# Editing a minibinder against an AraC effector-binding domain

The target is an AraC effector-binding domain-containing protein from Candidatus Methanomassiliicoccus intestinalis.

Target sequence: MNYNAVIKEIPEYIMYCKSGVIADWDSLVEFIHSAADECLAANPDMECDDSAYNFITYPNGFGGDGNILLEYYEAVKAFGNETKSIKFKKIEKTKAVCVLHKGSYEGLKFAYAFAFQYLKENGYAMSEPPRECYIDGCWNKESVSEYLTEIQIPVDL

Starting minibinder: EYTFKETSEKRLKELKTLSKETQDYLHEKFEEGNFEEAYDKLKEELGVKTDGVLRSFVLLLVFVLPR

Co-folded model of the target and the binder:
């Protein structure tokens, strides 16, 4: 596996988000679909941003042995109606160290190891939790080896 | 500044049980990009862990327990 890190300036977006707890990693896709369904039910005319920018983040880290606290974010064109679990936020322009991972999600730990080592070697301080951006997956690739995920780690430069 | 402190204290305690020699080995492997060997060593020393826990170990090793 050959990784490369690039620094990107991620634009400002209006995003909806849903926070939740899942029992295991197998529930991740269902959580994302439920967030999208709930937001659309409250906002039938909602339009996704042209960029299709969306991500999962882990505000309390990866390291629990039990339930996993996570947040799903998706960029939209305008603020909409909130629910108890769906909130709208303006996410500010952000500089991030970005690492692409091609392959199974089980291999993401290697992408993170590379990214954290890259931050250390370059003296970057992590400013926000990492963002997992799922670019290609089961919806458009037949082989897990062709899945494409970008890890974006916001940094203070 | 961001930290994983509340979910990471257990993991930090586990890492601190490792000998200095093992911690140095892990640092060397992560610095060399030998991530498979590093993760295999973590599993050997601390038992089978989820990918999320393994990610937390490397975060703590890199940023909290320097060489």
């Amino acid at each position: 596996m050959n990784y490369n890190a690039v620094i990107k300036e991620i634009p400002e977006y209006i995003m909806y988000c849903k926070s939740g707890v899942i029992a295991d990693w197998d529930s991740l896709v269902e959580f994302i679909h439920s967030a999208a369904d709930e937001c659309l039910a409250a906002n039938p005319d909602m339009e996704c941003d042209d960029s299709a920018y969306n991500f999962i983040t882990y505000p309390n880290g990866f390291g629990g042995d039990g339930n996993i606290l996570l947040e799903y974010y998706e960029a939209v064109k305008a603020f909409g109606n909130e629910t108890k679990s769906i909130k709208f936020k303006k996410i500010e322009k952000t500089k991030a160290v970005c690492v692409l991972h091609k392959g199974s999600y089980e291999g993401l730990k290697f992408a993170y190891a590379f990214a954290f080592q890259y931050l250390k070697e370059n003296g970057y301080a992590m400013s926000e939790p990492p963002r997992e951006c799922y670019i290609d997956g089961c919806w458009n690739k037949e082989s897990v080896s062709e899945y494409l995920t970008e890890i974006q780690i916001p940094v203070d430069l | 500044e961001y930290t994983f402190k509340e979910t990471s204290e257990k993991r930090l305690k586990e890492l601190k049980t490792l000998s200095k020699e093992t911690q140095d080995y892990l640092h060397e492997k992560f610095e060399e990009g030998n991530f498979e060997e590093a993760y295999d060593k973590l599993k050997e020393e601390l038992g089978v862990k989820t990918d999320g826990v393994l990610r937390s170990f490397v975060l703590l090793l890199v940023f909290v327990l320097p060489r």

Every structure and outcome here is a computational prediction, and none comes from an assay.

## Trial 1: Asp51→Trp + Val62→Asn

In the binder's helix 4, Asp51 forms a salt bridge with target Lys109, close to the like-charged target Glu106, while Val62 rests against target Lys120. Should tryptophan and asparagine go into affinity maturation here?

No; they are predicted to undermine binding badly, so the starting design stays the baseline. The variant has no reliable docked structure. Losing the salt bridge or the valine's packing could be responsible, but this trial cannot separate them.

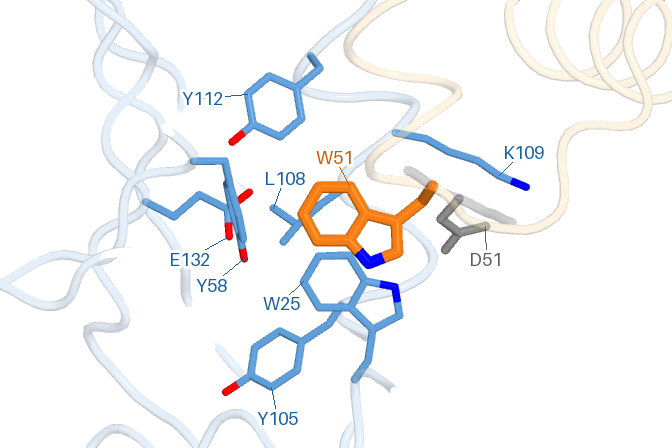
Asp51→Trp near target Tyr105, Lys109 and Tyr112, with the old side chain gray, the new one orange and target residues blue. Each close-up shows one of several predicted models, with close polar atoms joined by dashes; the discussion ignores those that don't recur across predictions.

## Trial 2: Phe63→Gln

The binder's Phe63, in helix 4, lies against target Phe116 and Leu119. Is a glutamine variant going to bind worse?

Yes, it is predicted to, and the edit is dropped. Gln63 still touches target Phe116 and hydrogen-bonds to its backbone, but loses Leu119. A polar amide is probably a poor substitute for a ring on this hydrophobic patch.

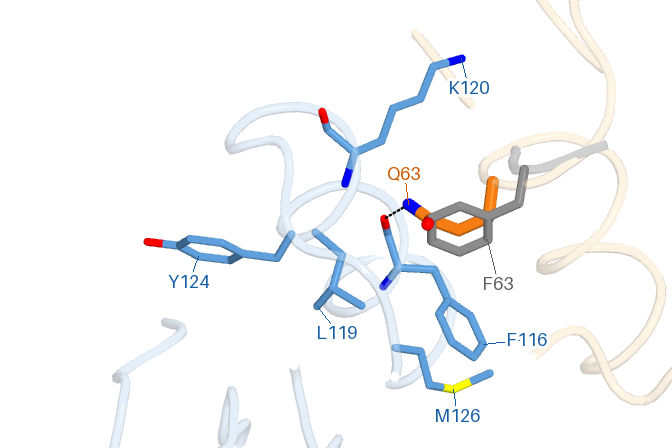
Phe63→Gln beside target Phe116, Leu119 and Lys120.

## Trial 3: Tyr2→Lys + Glu36→Lys

Tyr2, in the binder's opening loop, lies along target residues Met126 to Pro129 and hydrogen-bonds to the backbones of target Tyr58 and Met126. The binder's Glu36, in helix 3, touches target Phe110. Which binds more tightly, the double-lysine variant or the baseline?

The baseline, by a wide predicted margin, so it stays. The variant cannot be placed on the target with confidence, leaving no contacts to show which lysine does the damage.

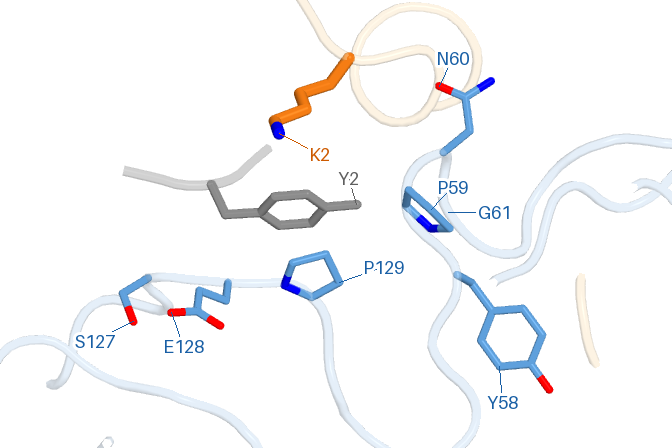
Tyr2→Lys, laid onto the earlier design's pose, near target Tyr58, Glu128 and Pro129.

## Trial 4: Glu1→Met

The binder's first residue, Glu1, only grazes target Met126. Is methionine here beneficial, detrimental or neutral?

Beneficial in the prediction, and it joins the baseline. Met1 makes the same glancing contact. Elsewhere, binder Asp51 gains contact with target Glu106, and binder Arg11 loses a hydrogen bond to target Gly63. These shifts do not readily explain the gain.

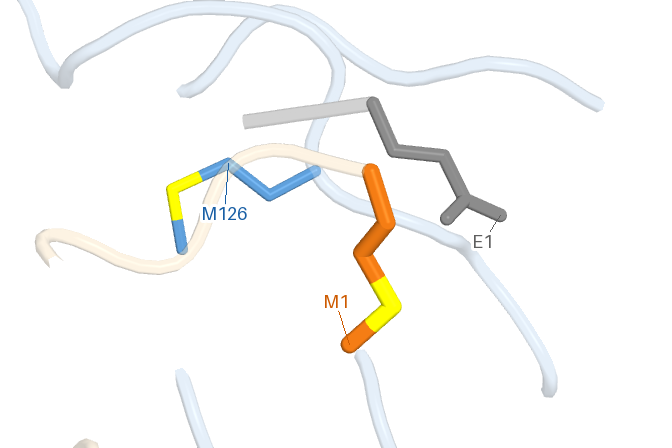
Glu1→Met beside target Met126.

## Trial 5: Arg55→Asn

From helix 4, the binder's Arg55 presses against target Phe62, Lys109 and Tyr112 and forms a salt bridge with target Glu132. Should asparagine be carried forward in its place?

No; predicted binding falls sharply. Asn55 keeps the three packing partners but loses the bridge, and binder Lys10 loses its own bridge to target Asp65. A short polar side chain may replace neither arginine's charge nor its hydrocarbon stem.

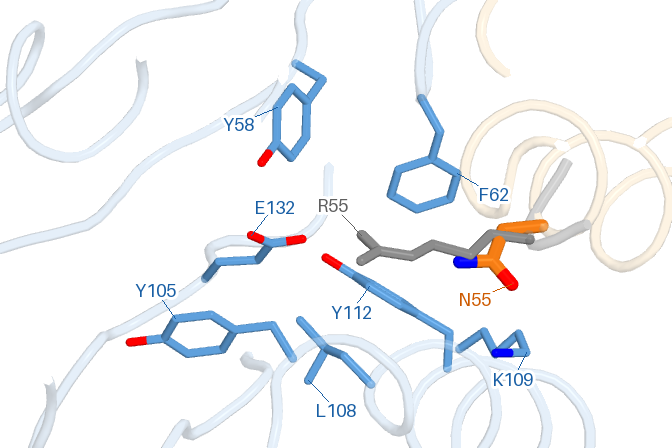
Arg55→Asn among target Phe62, Lys109, Tyr112 and Glu132.

## Trial 6: Arg55→Val + Leu59→Phe

Here the binder's Arg55, partner of target Glu132, becomes valine. One helical turn along, Leu59, which touches target Phe116, becomes phenylalanine. Is this variant going to bind worse?

No, it is predicted to bind better, and both edits enter the baseline. Val55 gives up the bridge but keeps target Phe62, Lys109 and Tyr112 and adds Phe116. Phe59 spans target Phe116 and Met126. The bridge thus seems dispensable when nonpolar side chains cover this aromatic surface, though neither edit can take the credit alone.

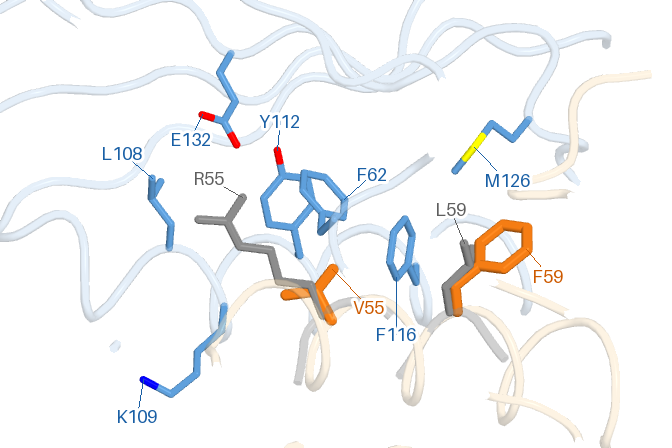
Arg55→Val + Leu59→Phe with target Phe62, Tyr112, Phe116 and Met126.

## Trial 7: Asp51→His

The binder's Asp51 both leans on target Lys109 and pairs with its charge. Between a histidine variant and the baseline, which binds more tightly?

The baseline is predicted to bind far more tightly, and is retained. His51 touches target Leu108 and Lys109 but makes no salt bridge. With no other contacts changing, the charge pair looks important, which would also fit the earlier tryptophan variant.

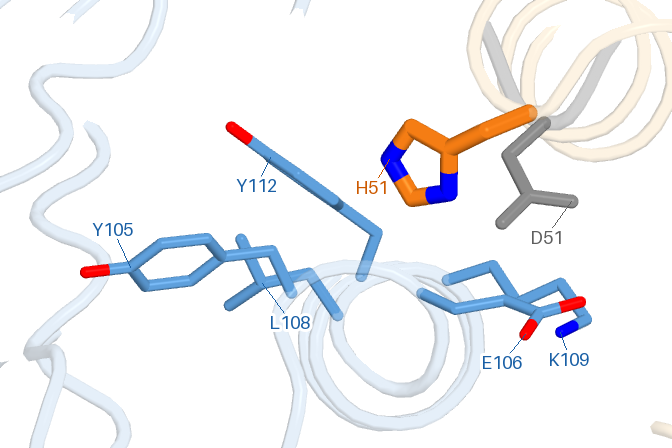
Asp51→His near target Glu106, Leu108 and Lys109.

## Trial 8: Phe35→Met

Phe35, in the binder's helix 3, sits on target Phe110, Ala113 and Phe114. Does methionine count as beneficial, detrimental or neutral?

Neutral for predicted binding, so the baseline stands. Met35 reaches the same three residues, suggesting that a flexible hydrophobic chain can do the ring's job.

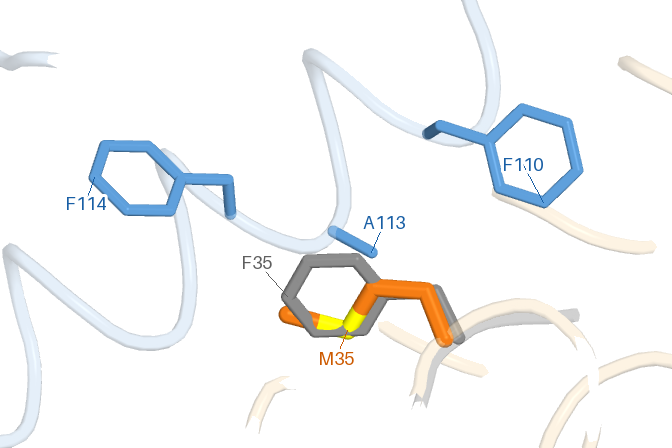
Phe35→Met against target Phe110, Ala113 and Phe114.

## Trial 9: Glu6→Arg

The binder's Glu6, in helix 1, hydrogen-bonds to target Asn60. Does arginine here belong in affinity maturation?

It is optional; modelled binding seems unaffected, and the baseline keeps glutamate. Arg6 finds no lasting partner on the target, so the original hydrogen bond probably contributes little.

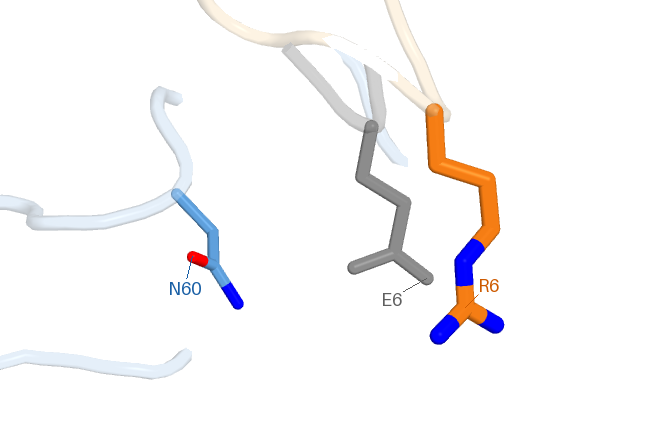
Glu6→Arg beside target Asn60.

## Trial 10: Tyr2→Thr

In the current baseline, binder Tyr2 covers the target loop from Met126 to Pro129 and hydrogen-bonds to the backbone of target Pro59. Will a threonine variant bind worse?

No, about equally in the prediction, and the baseline is unchanged. Thr2 has no stable hold on the target, while binder Thr3 picks up target Asn60. That contact may compensate, or the tyrosine may matter less than its broad footprint suggests.

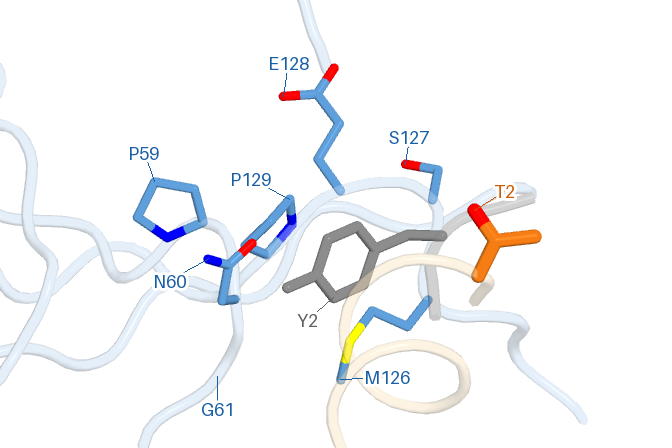
Tyr2→Thr near target Pro59, Asn60 and Met126 to Pro129.

## Trial 11: Glu36→Lys + Tyr39→Lys

Glu36 and Tyr39, in the binder's helix 3, both touch target Phe110. The tyrosine also contacts target Ala113 and Lys109, hydrogen-bonding to the latter's backbone. Which holds the target more tightly, the baseline or the variant with two lysines?

The baseline does, by a large computed margin, and the edits are discarded. No dependable complex emerges for the variant. Lost ring packing and added positive charge near target Lys109 are plausible causes. Glu36→Lys also appeared in trial 3, but neither trial isolates it.

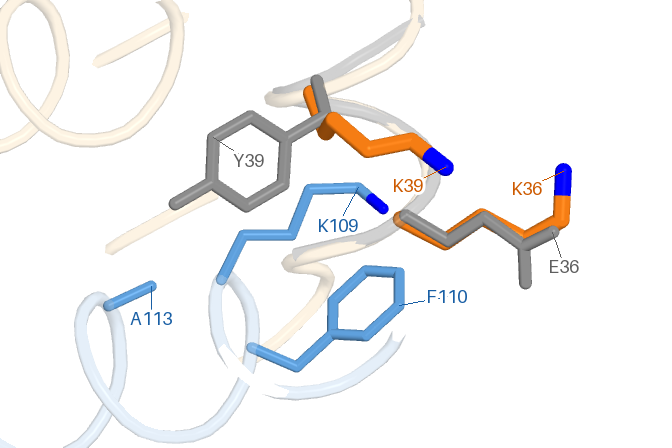
Glu36→Lys + Tyr39→Lys, laid onto the earlier design's pose, near target Lys109, Phe110 and Ala113.

## Trial 12: Leu54→Gln

Leu54, in the binder's helix 4, now just brushes target Lys109. Which label fits glutamine: beneficial, detrimental or neutral?

Neutral, as modelled, and leucine stays. Gln54 is equally peripheral, which probably explains why a polar side chain is tolerated.

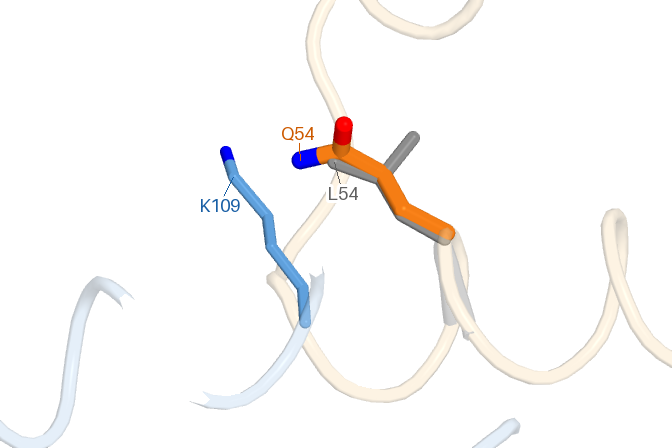
Leu54→Gln beside target Lys109.

## Trial 13: Phe35→Tyr

This edit adds a hydroxyl to the binder ring that covers target Phe110, Ala113 and Phe114. Should it go into affinity maturation?

It is optional, with predicted binding about the same, and the baseline keeps phenylalanine. Tyr35 retains all three partners, as methionine did. Covering the patch seems to matter more than which large side chain does it.

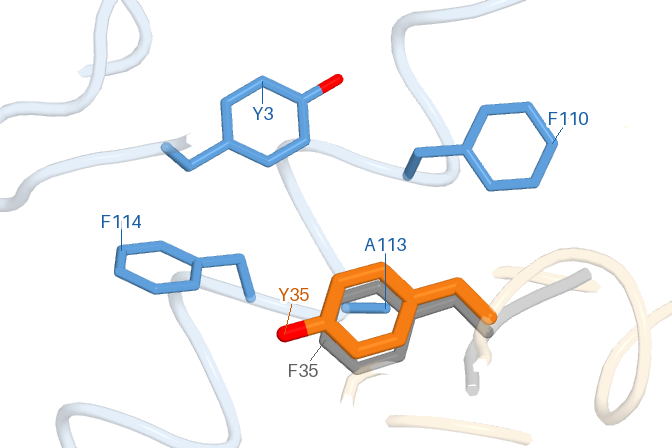
Phe35→Tyr with target Tyr3, Phe110, Ala113 and Phe114.

## Trial 14: Lys10→Phe + Phe35→Met

The binder's Lys10, in helix 1, forms a salt bridge with target Asp65. It becomes phenylalanine, while methionine again replaces binder Phe35 on the patch around target Phe110. Is this variant going to bind worse?

Yes, predicted binding weakens, and the pair is left out. Met35 keeps its partners, but Phe10 hardly reaches target Asp65. Since Phe35→Met alone was neutral, the lost salt bridge is the likely cause.

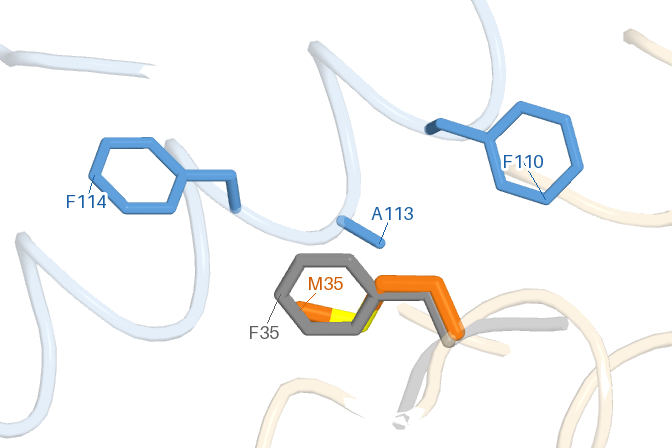
Phe35→Met beside target Phe110, Ala113 and Phe114.

## Trial 15: Phe63→Tyr

The binder's Phe63 now nestles against target Phe116, Leu119 and Lys120. Compare a tyrosine variant with the baseline: which binds more tightly?

The prediction favors the baseline, which stays. Tyr63 gains hydrogen bonds to the backbones of target Tyr124 and Met126 but loses contact with Phe116. As with glutamine, new hydrogen bonding apparently fails to repay the loss of hydrophobic packing.

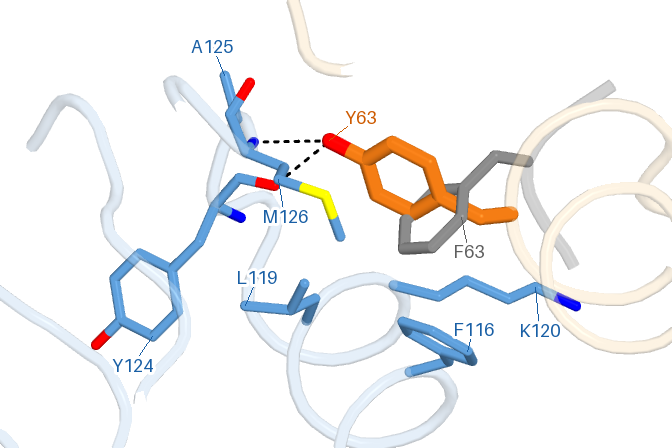
Phe63→Tyr among target Phe116, Leu119, Tyr124 and Met126.

## Trial 16: Phe30→Ile

Phe30, in the binder's helix 2, touches target Ala113. Is isoleucine beneficial, detrimental or neutral here?

Beneficial for computed binding, making this the new baseline. Ile30 contacts target Gln117 instead. Farther away, binder Thr7 and Arg11 gain packing against target Asn60 and Gly63, respectively. The smaller side chain may let the binder settle more comfortably, though the contacts only hint at this.

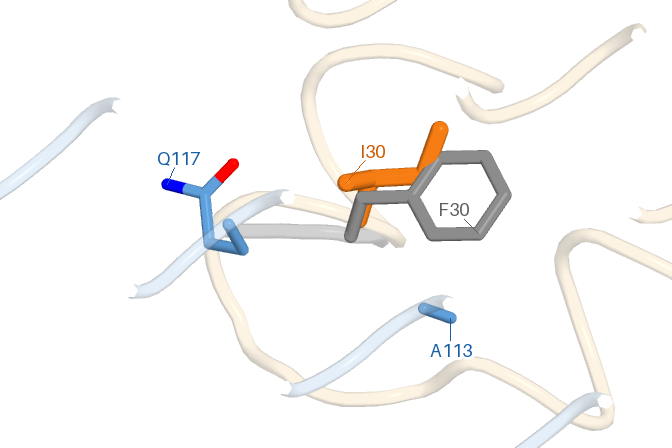
Phe30→Ile near target Ala113 and Gln117.

## Trial 17: Phe4→Ile + Thr7→Asn

Phe4, in the binder's opening loop, touches target Gly61, Phe62 and Pro130. Binder Thr7, in helix 1, contacts target Asn60, Gly63 and Gly64 and hydrogen-bonds to the Asn60 backbone. Should isoleucine and asparagine be taken forward?

They are optional; predicted binding hardly moves, and the baseline holds. Ile4 merely skims target Gly61, and Asn7 keeps only target Gly63. The contacts do not explain why a thinner interface costs so little.

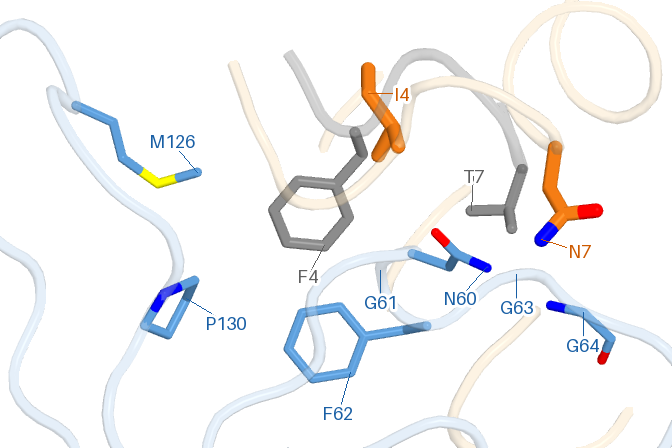
Phe4→Ile + Thr7→Asn beside target Asn60 to Gly64 and Pro130.

## Trial 18: Thr50→Asp

Thr50, in the loop before the binder's helix 4, makes no persistent target contact. Is an aspartate variant going to bind worse?

No, it is expected to bind about equally, and threonine remains. Asp50 does not engage the target either, so its charge probably has little to act on.

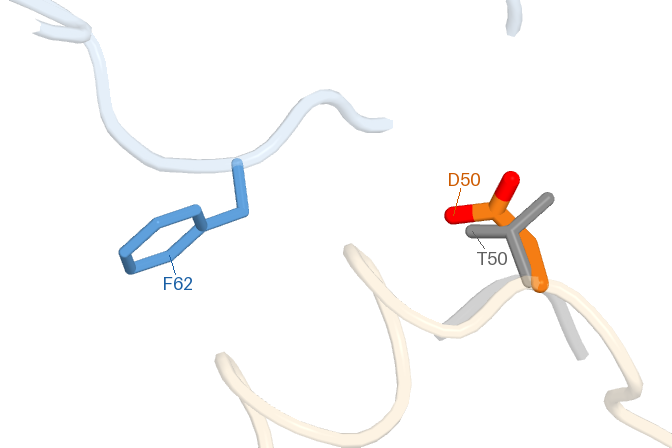
Thr50→Asp with target Phe62.

## The best design

The overall best is the design from trial 16, carrying Glu1→Met + Phe30→Ile + Arg55→Val + Leu59→Phe. It is predicted to bind far better than the start, and its interface is modelled with confidence.

Final sequence: MYTFKETSEKRLKELKTLSKETQDYLHEKIEEGNFEEAYDKLKEELGVKTDGVLVSFVFLLVFVLPR

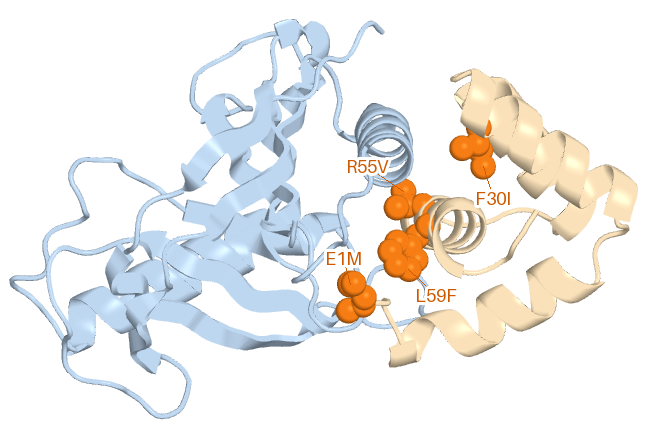
The final complex, with the target pale blue, the binder pale orange and side chains that differ from the start as orange spheres.

## What this target wants from a binder

The predictions favor a nonpolar face on binder helix 4, set against target Phe62, Tyr112, Phe116, Leu119 and Met126. Binder Val55 and Phe59 serve well as a pair, and position 63 prefers phenylalanine. Avoid asparagine at 55, and glutamine or tyrosine at 63 despite the hydrogen bonds those two offer.

They also favor two charge pairs: an acid at binder position 51 for target Lys109 and, on less direct evidence, a base at position 10 for target Asp65. In binder helix 3, position 35 accepts phenylalanine, methionine or tyrosine. Keep binder Glu36 and Tyr39, and avoid combining lysine at 36 with lysine at 2 or 39.

Isoleucine at binder position 30 and methionine at position 1 improve predicted binding for less obvious reasons. Binder positions 2, 4, 6, 7, 50 and 54 each tolerate at least one substitution, some while shedding contacts, so they look like the places with the most freedom.